The target is UDP-N-acetylmuramate–L-alanine ligase from Bacteria, and the sequence shown may be only one domain of it.

Target: MRALAEFKGVGRRFQRYGEVAGAGGGSFTLIDDYGHHPAEMAATLEAARGAFPGRRIVLAFQPHRYTRTRDCFEDFVKVLSTADGLLLAEVYAAGEAPIVAADGRTLARAIRVAGKVEEDVADMPARILDVARDGDVVITMGAGSIGGVPGRLASVER

Starting binder, a minibinder of 83 residues: PPLTAEDQIELIIIITNLIAAFNEEEDRARDNKKLSRKERRELRKKRLEEAIKEFEEFKKEHPNVPPEFEKIFQDFLKSARSR

Predicted structure:
């Protein structure tokens, strides 16, 4: 019990950025989360389903480390497949050598509904604005460079 | 009656932090080149026992949590045990 009670966690736990103006004149709810293991991600998605019943959830996810993606591959396929929309970024290597069998493209193929993998997370804000619909809940998720995306979305005047 | 959205968010953060604490220790053990496979398995077993104990205490403190929280934790255990 002490370890859990003393664990302060990392920042970005179901962090709410409020409403962000979409490209088409509507708005979406923006949530950011540090989750990068499938069980953490599943918990965040469940919280979003409970907090925003009936809303479409678009998940923008950057996997963190090729070895984690390899080791949890089937669990990632399962959890990512539960989102209503999915935007995948290439794995944040965190200093690891790439593993082709566990890269973003391979993961996207296994999910069957995943779109184009974003090779550079700097393109993710524009991609999110392109796919988000009025009333969506958009969740940015991952422990790597995707953490910079929600601030860029929230700071753009519209 | 169902928990409010704010109540659910607060409770899931507790579960997420429990899972994250386990994952951080697993990552440290994986990155520690001085540990044998047997040593890593024993450390994981102890950490899972601790996580189970903490989750049982969480359930005692929050008897009205949705059954989905139990499923999330059980899926976590299944995944961690298979690694």
């Amino acid at each position: 019990m002490r370890a859990l009670a003393e664990f302060k966690g990392v920042g970005r736990r179901f962090q709410r950025y409020g409403e962000v103006a979409g490209a088409g004149g509507g708005s979406f709810t923006l949530i950011d989360d540090y989750g990068h293991h499938p069980a953490e991600m599943a918990a965040t998605l469940e919280a979003a389903r409970g907090a925003f019943p009936g809303r479409r959830i678009v998940l923008a996810f950057q996997p963190h480390r090729y070895t984690r993606t390899r080791d949890c591959f089937e669990d990632f396929v399962k959890v990512l497949s539960t989102a209503d929309g999915l935007l995948l970024a290439e794995v944040y290597a965190a200093g690891e050598a790439p593993i082709v069998a566990a890269d973003g493209r391979t993961l996207a193929r296994a999910i069957r509904v995943a779109g184009k993998v974003e090779e550079d997370v700097a393109d993710m804000p524009a991609r999110i604005l392109d796919v988000a619909r009025d009333g969506d809940v958009v969740i940015t998720m991952g422990a790597g460079s995707i953490g910079g995306v929600p601030g860029r979305l929230a700071s753009v005047e519209r | 009656p169902p928990l409010t959205a704010e109540d659910q968010i607060e409770l899931i953060i507790i579960i997420t932090n429990l899972i994250a604490a386990f994952n951080e220790e697993e990552d440290r053990a994986r990155d520690n080149k001085k540990l044998s496979r047997k040593e890593r398995r024993e450390l994981r077993k102890k950490r899972l026992e601790e996580a189970i104990k903490e989750f049982e205490e969480f359930k005692k403190e929050h008897p009205n949590v949705p059954p989905e929280f139990e499923k999330i934790f059980q899926d976590f255990l299944k995944s961690a045990r298979s690694r």

Every structure and every change in binding described here was computed by a model; none of it was measured in a laboratory.

The first round made two edits on the binder's first helix, N17L + A21F. N17 packed against the target's F7 and hydrogen-bonded to its R13, while the small A21 also rested on F7. Predicted affinity decreased, so the starting design remained the working design. L17 touched the target's L4, F7 and R13, and F21 reached A3 and F7. The extra greasy contact evidently did not compensate, perhaps because leucine cannot replace asparagine's hydrogen bond to R13.

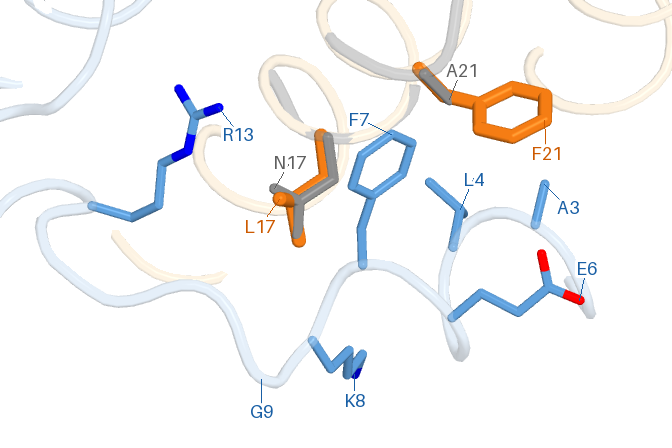
N17L + A21F, with the old side chains in gray, the new ones in orange and target residues including L4, F7 and R13 in blue. Only one of the repeated predictions is pictured each time, with dashes for its possible hydrogen bonds; the discussion ignores those that don't recur across predictions.

The next round returned to position 17 with N17D + I19V. I19, also on the first helix, packed on the target's A39 and E40. Predicted affinity decreased again, and neither edit was kept. D17 formed a salt bridge with the target's R13, and V19 still covered A39 and E40. However, the binder's L18 and A21 lost their contacts with the target's L4 and F7. Those losses may have outweighed the new charge pair, though the two edits cannot be separated.

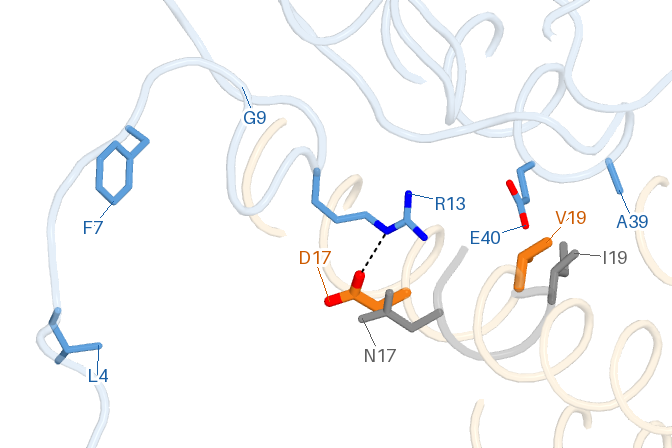
N17D + I19V, drawn with the target's F7, R13, A39 and E40.

Round three combined A5Y + E6L + E57L. Near the start of the first helix, A5 packed on the target's A51 and E6 made a salt bridge with its R16; E57, on the second helix, only grazed M1. Predicted affinity decreased, leaving the working design as it was. Y5 gained the target's F52 alongside A51, but L6 had little contact with R16. A likely contributor is the lost charge pair, since leucine has no charge to offer an arginine.

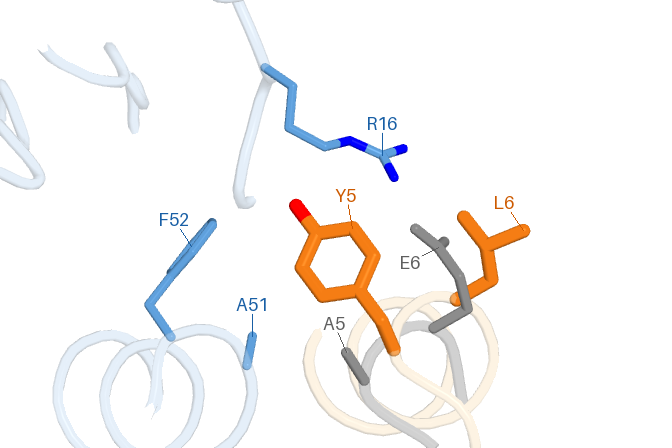
A5Y + E6L beside the target's R16, A51 and F52.

Round four tried A5G + F76L + R83W. A5 was still packing on the target's A51, F76 on the third helix covered its A39, and R83 at the tail lay loosely near H37 and C72. Predicted affinity decreased sharply, and the edits were dropped. The model could not place this variant with confidence, so there are no reliable new contacts to explain the fall. Leucine is smaller than phenylalanine and not aromatic, but the blame cannot be assigned to F76L alone.

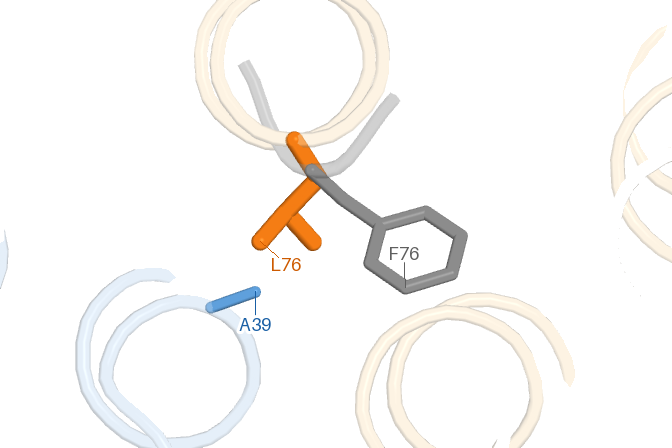
F76L near the target's A39, with the variant laid onto the earlier design's pose.

Round five changed two third-helix residues, E68A + K71R. E68 packed on the target's E46 despite carrying the same negative charge, and K71 had no steady contact. Predicted affinity increased, and both edits were carried forward into a new working design. A68 still packed on E46, now without the repulsion, while R71 formed a salt bridge with that same glutamate. Removing the clash of like charges probably helped, although the separate contributions are unknown.

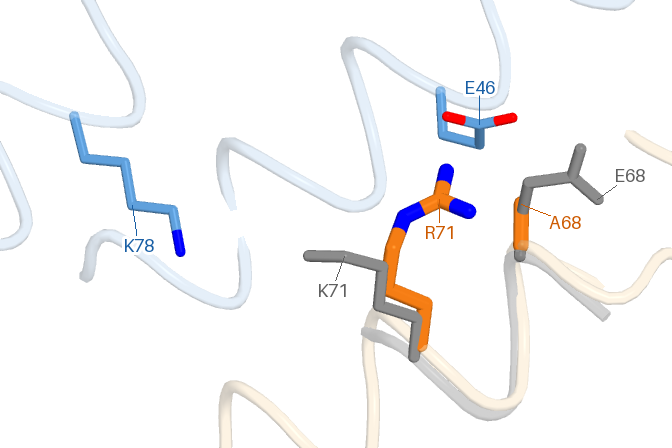
E68A + K71R beside the target's E46 and K78.

With that design as the base, the next round was I19L + K45N + E70I. I19 packed on the target's A39, whereas K45 and E70 had no steady contact with the target. Predicted affinity was essentially unchanged, so the working design stayed put. L19 covered A39 and E40, and neither of the other new residues found a partner. Leucine and isoleucine are similar in size and greasiness, which may be why the swap mattered so little.

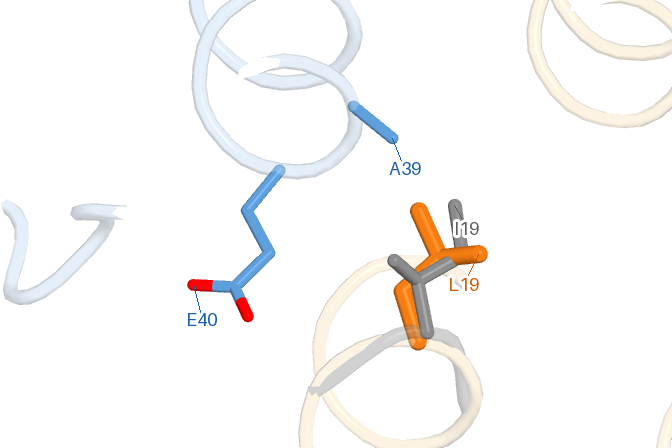
I19L against the target's A39 and E40.

Then came A20S + R30K + E54R. On the first helix, A20 packed on the target's F7 and E40, while R30 paired with D71 and hydrogen-bonded to T67, despite the like charge of nearby R65. E54, on the second helix, only brushed the target's first few residues. Predicted affinity held level, and the edits were not adopted. S20 hydrogen-bonded to the target's R13 and kept E40; K30 kept its salt bridge with D71. Conserving the positive charge at position 30 plausibly preserved what mattered there.

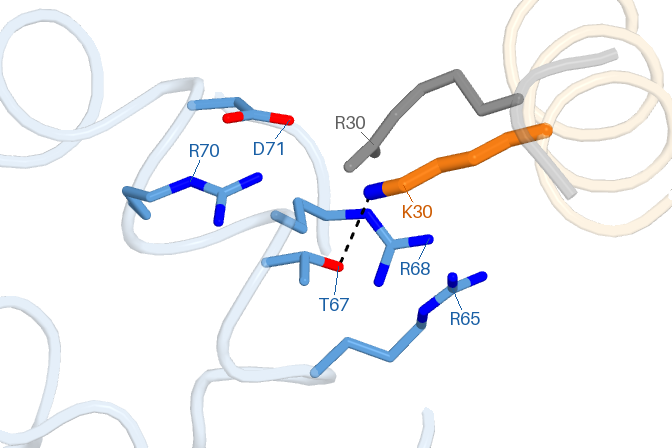
R30K among the target's R65, T67, R68, R70 and D71.

The following round made E6N + I14K + N17M. E6 bridged to the target's R16, I14 packed on its L4, and N17 held F7 and R13. Predicted affinity barely moved, and the working design was retained. N6 still hydrogen-bonded to R16, but K14 and M17 had no steady contacts. Polar asparagine may have partly stood in for glutamate at position 6. The contacts do not explain why the losses at 14 and 17 cost so little.

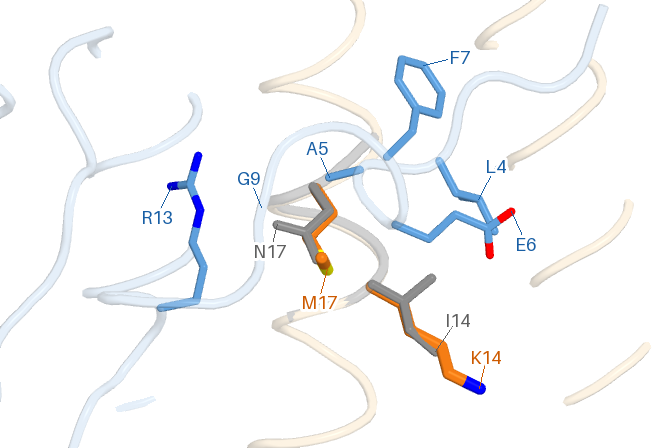
I14K + N17M, drawn with target residues including L4, F7 and R13.

Q8R + A20I + E50T came next. Q8 sat loosely by the target's G50, A20 packed on F7 and E40, and E50 hardly touched M1. There was no clear change in predicted affinity, and none of the three was kept. I20 packed on the target's R13, Y34 and E40, while the binder's R71 lost its salt bridge with E46. Gains and losses may simply have balanced: the larger side chain added contact, but others disappeared elsewhere.

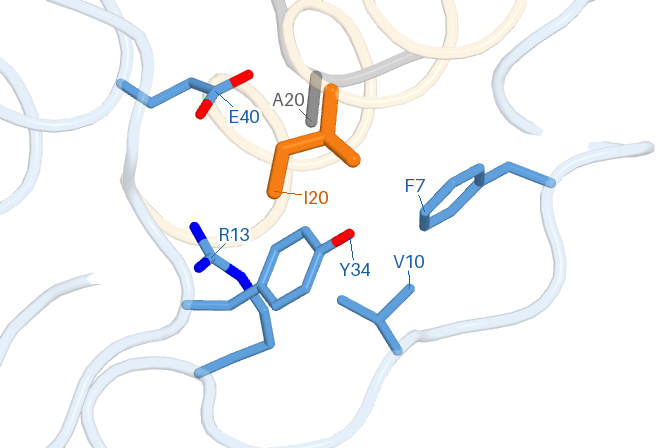
A20I near the target's F7, R13, Y34 and E40.

Another round joined R30L + E54L + R83K. R30 still had its salt bridge with the target's D71 and hydrogen bond to T67; E54 and R83 made only loose contacts. Predicted affinity decreased sharply, so the working design was left alone. The model gave no trustworthy placement. Uncharged leucine cannot pair with D71, which may have contributed, but the round does not isolate that edit.

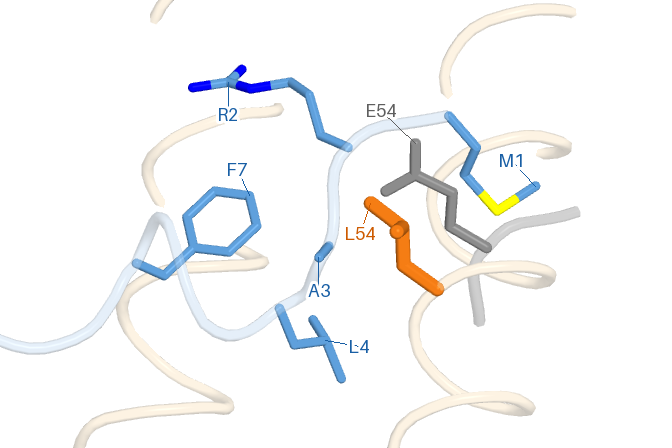
E54L near the target's M1, R2, A3, L4 and F7.

E54Q + A68G + D75E followed. E54 was loosely placed near the target's first residues, A68 packed on its E46, and D75 of the binder lay near its K78. Predicted affinity stayed about the same, and the edits were set aside. Q54 had no steady contact, G68 only skimmed E46, and E75 formed a salt bridge with K78. The new charge pair may have offset the thinner contact at position 68.

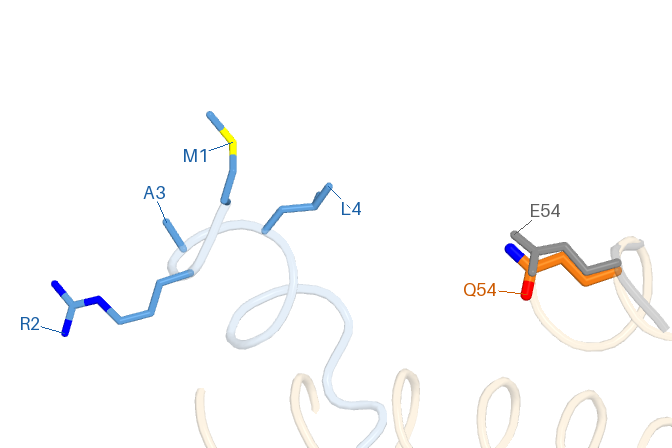
E54Q beside the target's M1, R2, A3 and L4.

The next pair was I19Y + D27Q, both on the first helix. I19 packed on the target's A39, and D27 combined a hydrogen bond to H37 with a salt bridge to R68. Predicted affinity decreased by a wide margin, and the working design stood. No confident placement emerged, so the new contacts are unknown. Glutamine has no charge with which to balance R68, one possible cause alongside the bulkier tyrosine.

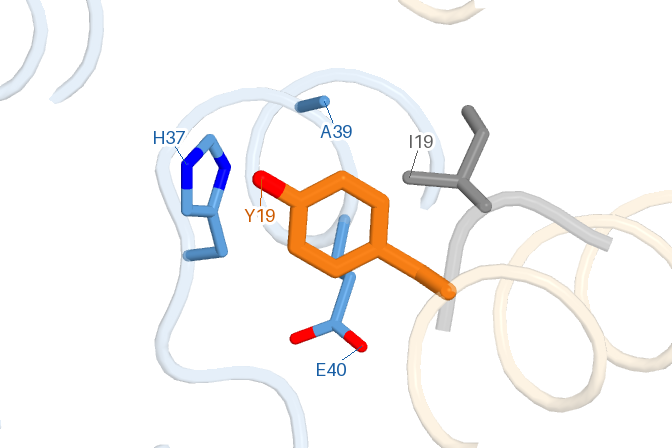
I19Y near the target's H37, A39 and E40.

Position 27 was edited again in I9Y + D27Y. I9 packed on the target's F14 and A51, while D27 still held H37 and R68. Predicted affinity decreased markedly, and neither edit went forward. The binder shifted on the target: Y9 packed on R13, Y27 hydrogen-bonded to H36, and the binder's E6 lost its salt bridge with R16. Two larger aromatic residues may have been hard to fit in the original position.

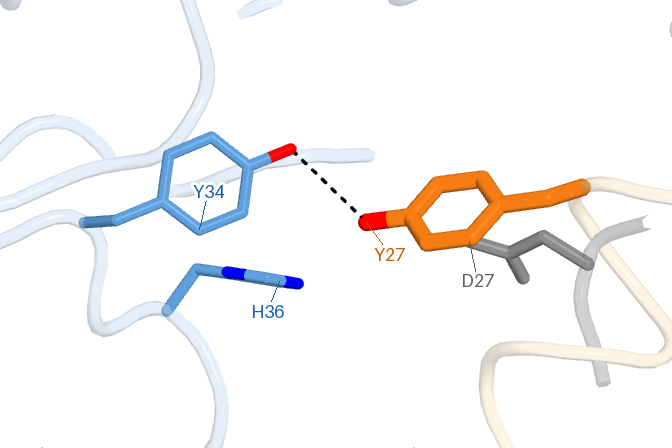
D27Y near the target's Y34 and H36, with the old binder laid onto the new pose.

I9R + N17I + F76W was the following combination. I9 packed on the target's F14 and A51, N17 held F7 and R13, and F76 covered A39. Predicted affinity decreased sharply, and the working design was unchanged. R9 kept only F14, I17 had little contact, and W76 still packed on A39. Placing a positive charge at position 9, near the target's R13 and R16, probably did not help, but the edits cannot be ranked.

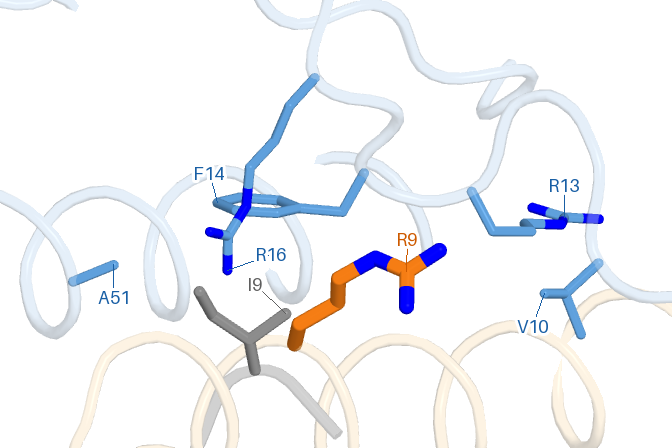
I9R among the target's R13, F14, R16 and A51.

E54Q returned in E54Q + A68I + R71Y. E54 had only loose contacts, A68 packed on the target's E46, and R71 bridged to that glutamate. Predicted affinity decreased sharply, so all three were discarded. Q54 and Y71 had no steady contacts, and I68 hardly met E46. Since E54Q had been part of an earlier neutral combination, suspicion falls more on the other two, perhaps because both put uncharged side chains near a charged glutamate.

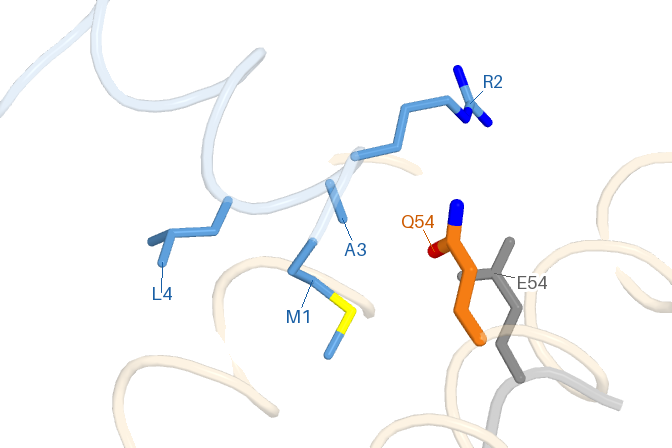
E54Q beside the target's M1, R2, A3 and L4.

Round sixteen paired N17I + I19R. N17 packed on the target's F7 and hydrogen-bonded to its R13; I19 packed on A39. Predicted affinity decreased steeply, and the working design was kept. The model found no confident placement, so contacts cannot settle the matter. One possible factor is that I19R replaced a greasy side chain with a charged one beside an alanine.

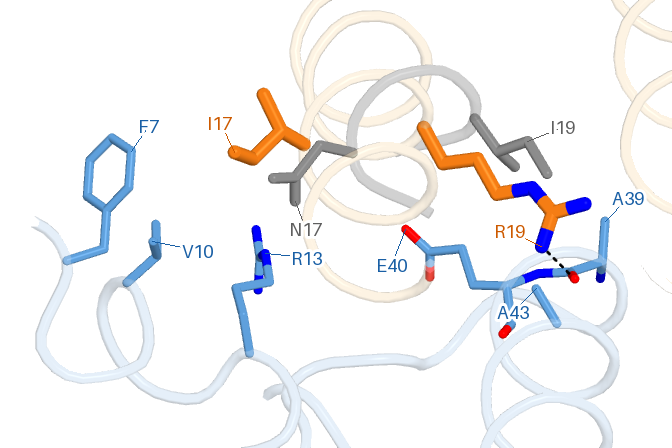
N17I + I19R near the target's F7, R13, A39 and E40.

Then I12G + A20S + S79K was tried. I12 packed on the target's A43 and A47, A20 on F7 and E40, and S79, on the third helix, hydrogen-bonded to D75. Predicted affinity increased greatly, and all three edits entered the working design. G12 barely met A47, S20 hydrogen-bonded to R13, and K79 formed a salt bridge with D75 despite nearby K78. The binder's F69 also gained E46 and A47. The new charge pair is a plausible contributor, but how much each edit gave is unknown, and the contacts do not show why losing I12 was tolerated.

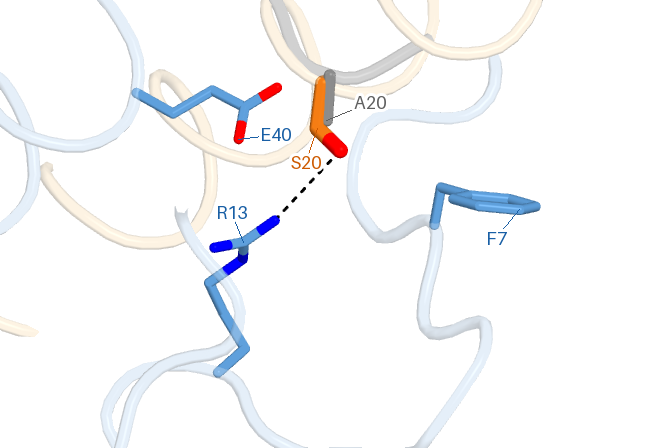
A20S near the target's F7, R13 and E40.

That design was the overall best, with a much higher predicted affinity than the start. It carries I12G, A20S, E68A, K71R and S79K.

Final binder: PPLTAEDQIELGIIITNLISAFNEEEDRARDNKKLSRKERRELRKKRLEEAIKEFEEFKKEHPNVPPAFERIFQDFLKKARSR

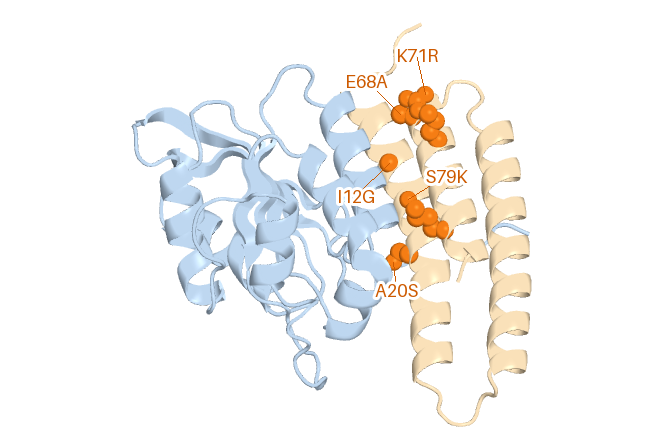
The whole final complex, with the target in pale blue, the binder in pale orange and the side chains that differ from the start as orange spheres.

The predictions favor a binder that matches this target's charges along two helices. On the first, acidic residues at 6, 27 and 31 face the target's R16, R68 and R65, and a basic residue at 30 faces D71. Asparagine was tolerated at 6 in one combination, while both replacements of D27 came in combinations that fell sharply. On the third helix, K79 suits D75, and a small, uncharged residue at 68 seems better than glutamate beside E46. R71 is less certain, because its salt bridge with E46 is absent from the final model.

Between the charges, the predictions favor modest greasy side chains: alanine at 5, isoleucine at 9, isoleucine or leucine at 19, and phenylalanine at 76. Position 20 accepted serine or isoleucine. N17 remains a sensible choice for its bond to R13, although methionine was tolerated in one mixture. The main things to avoid are like charges facing each other, lost charge partners, and bulky or charged replacements at the greasy positions. Most of these edits were tested together, so these are leads to test singly, not settled rules.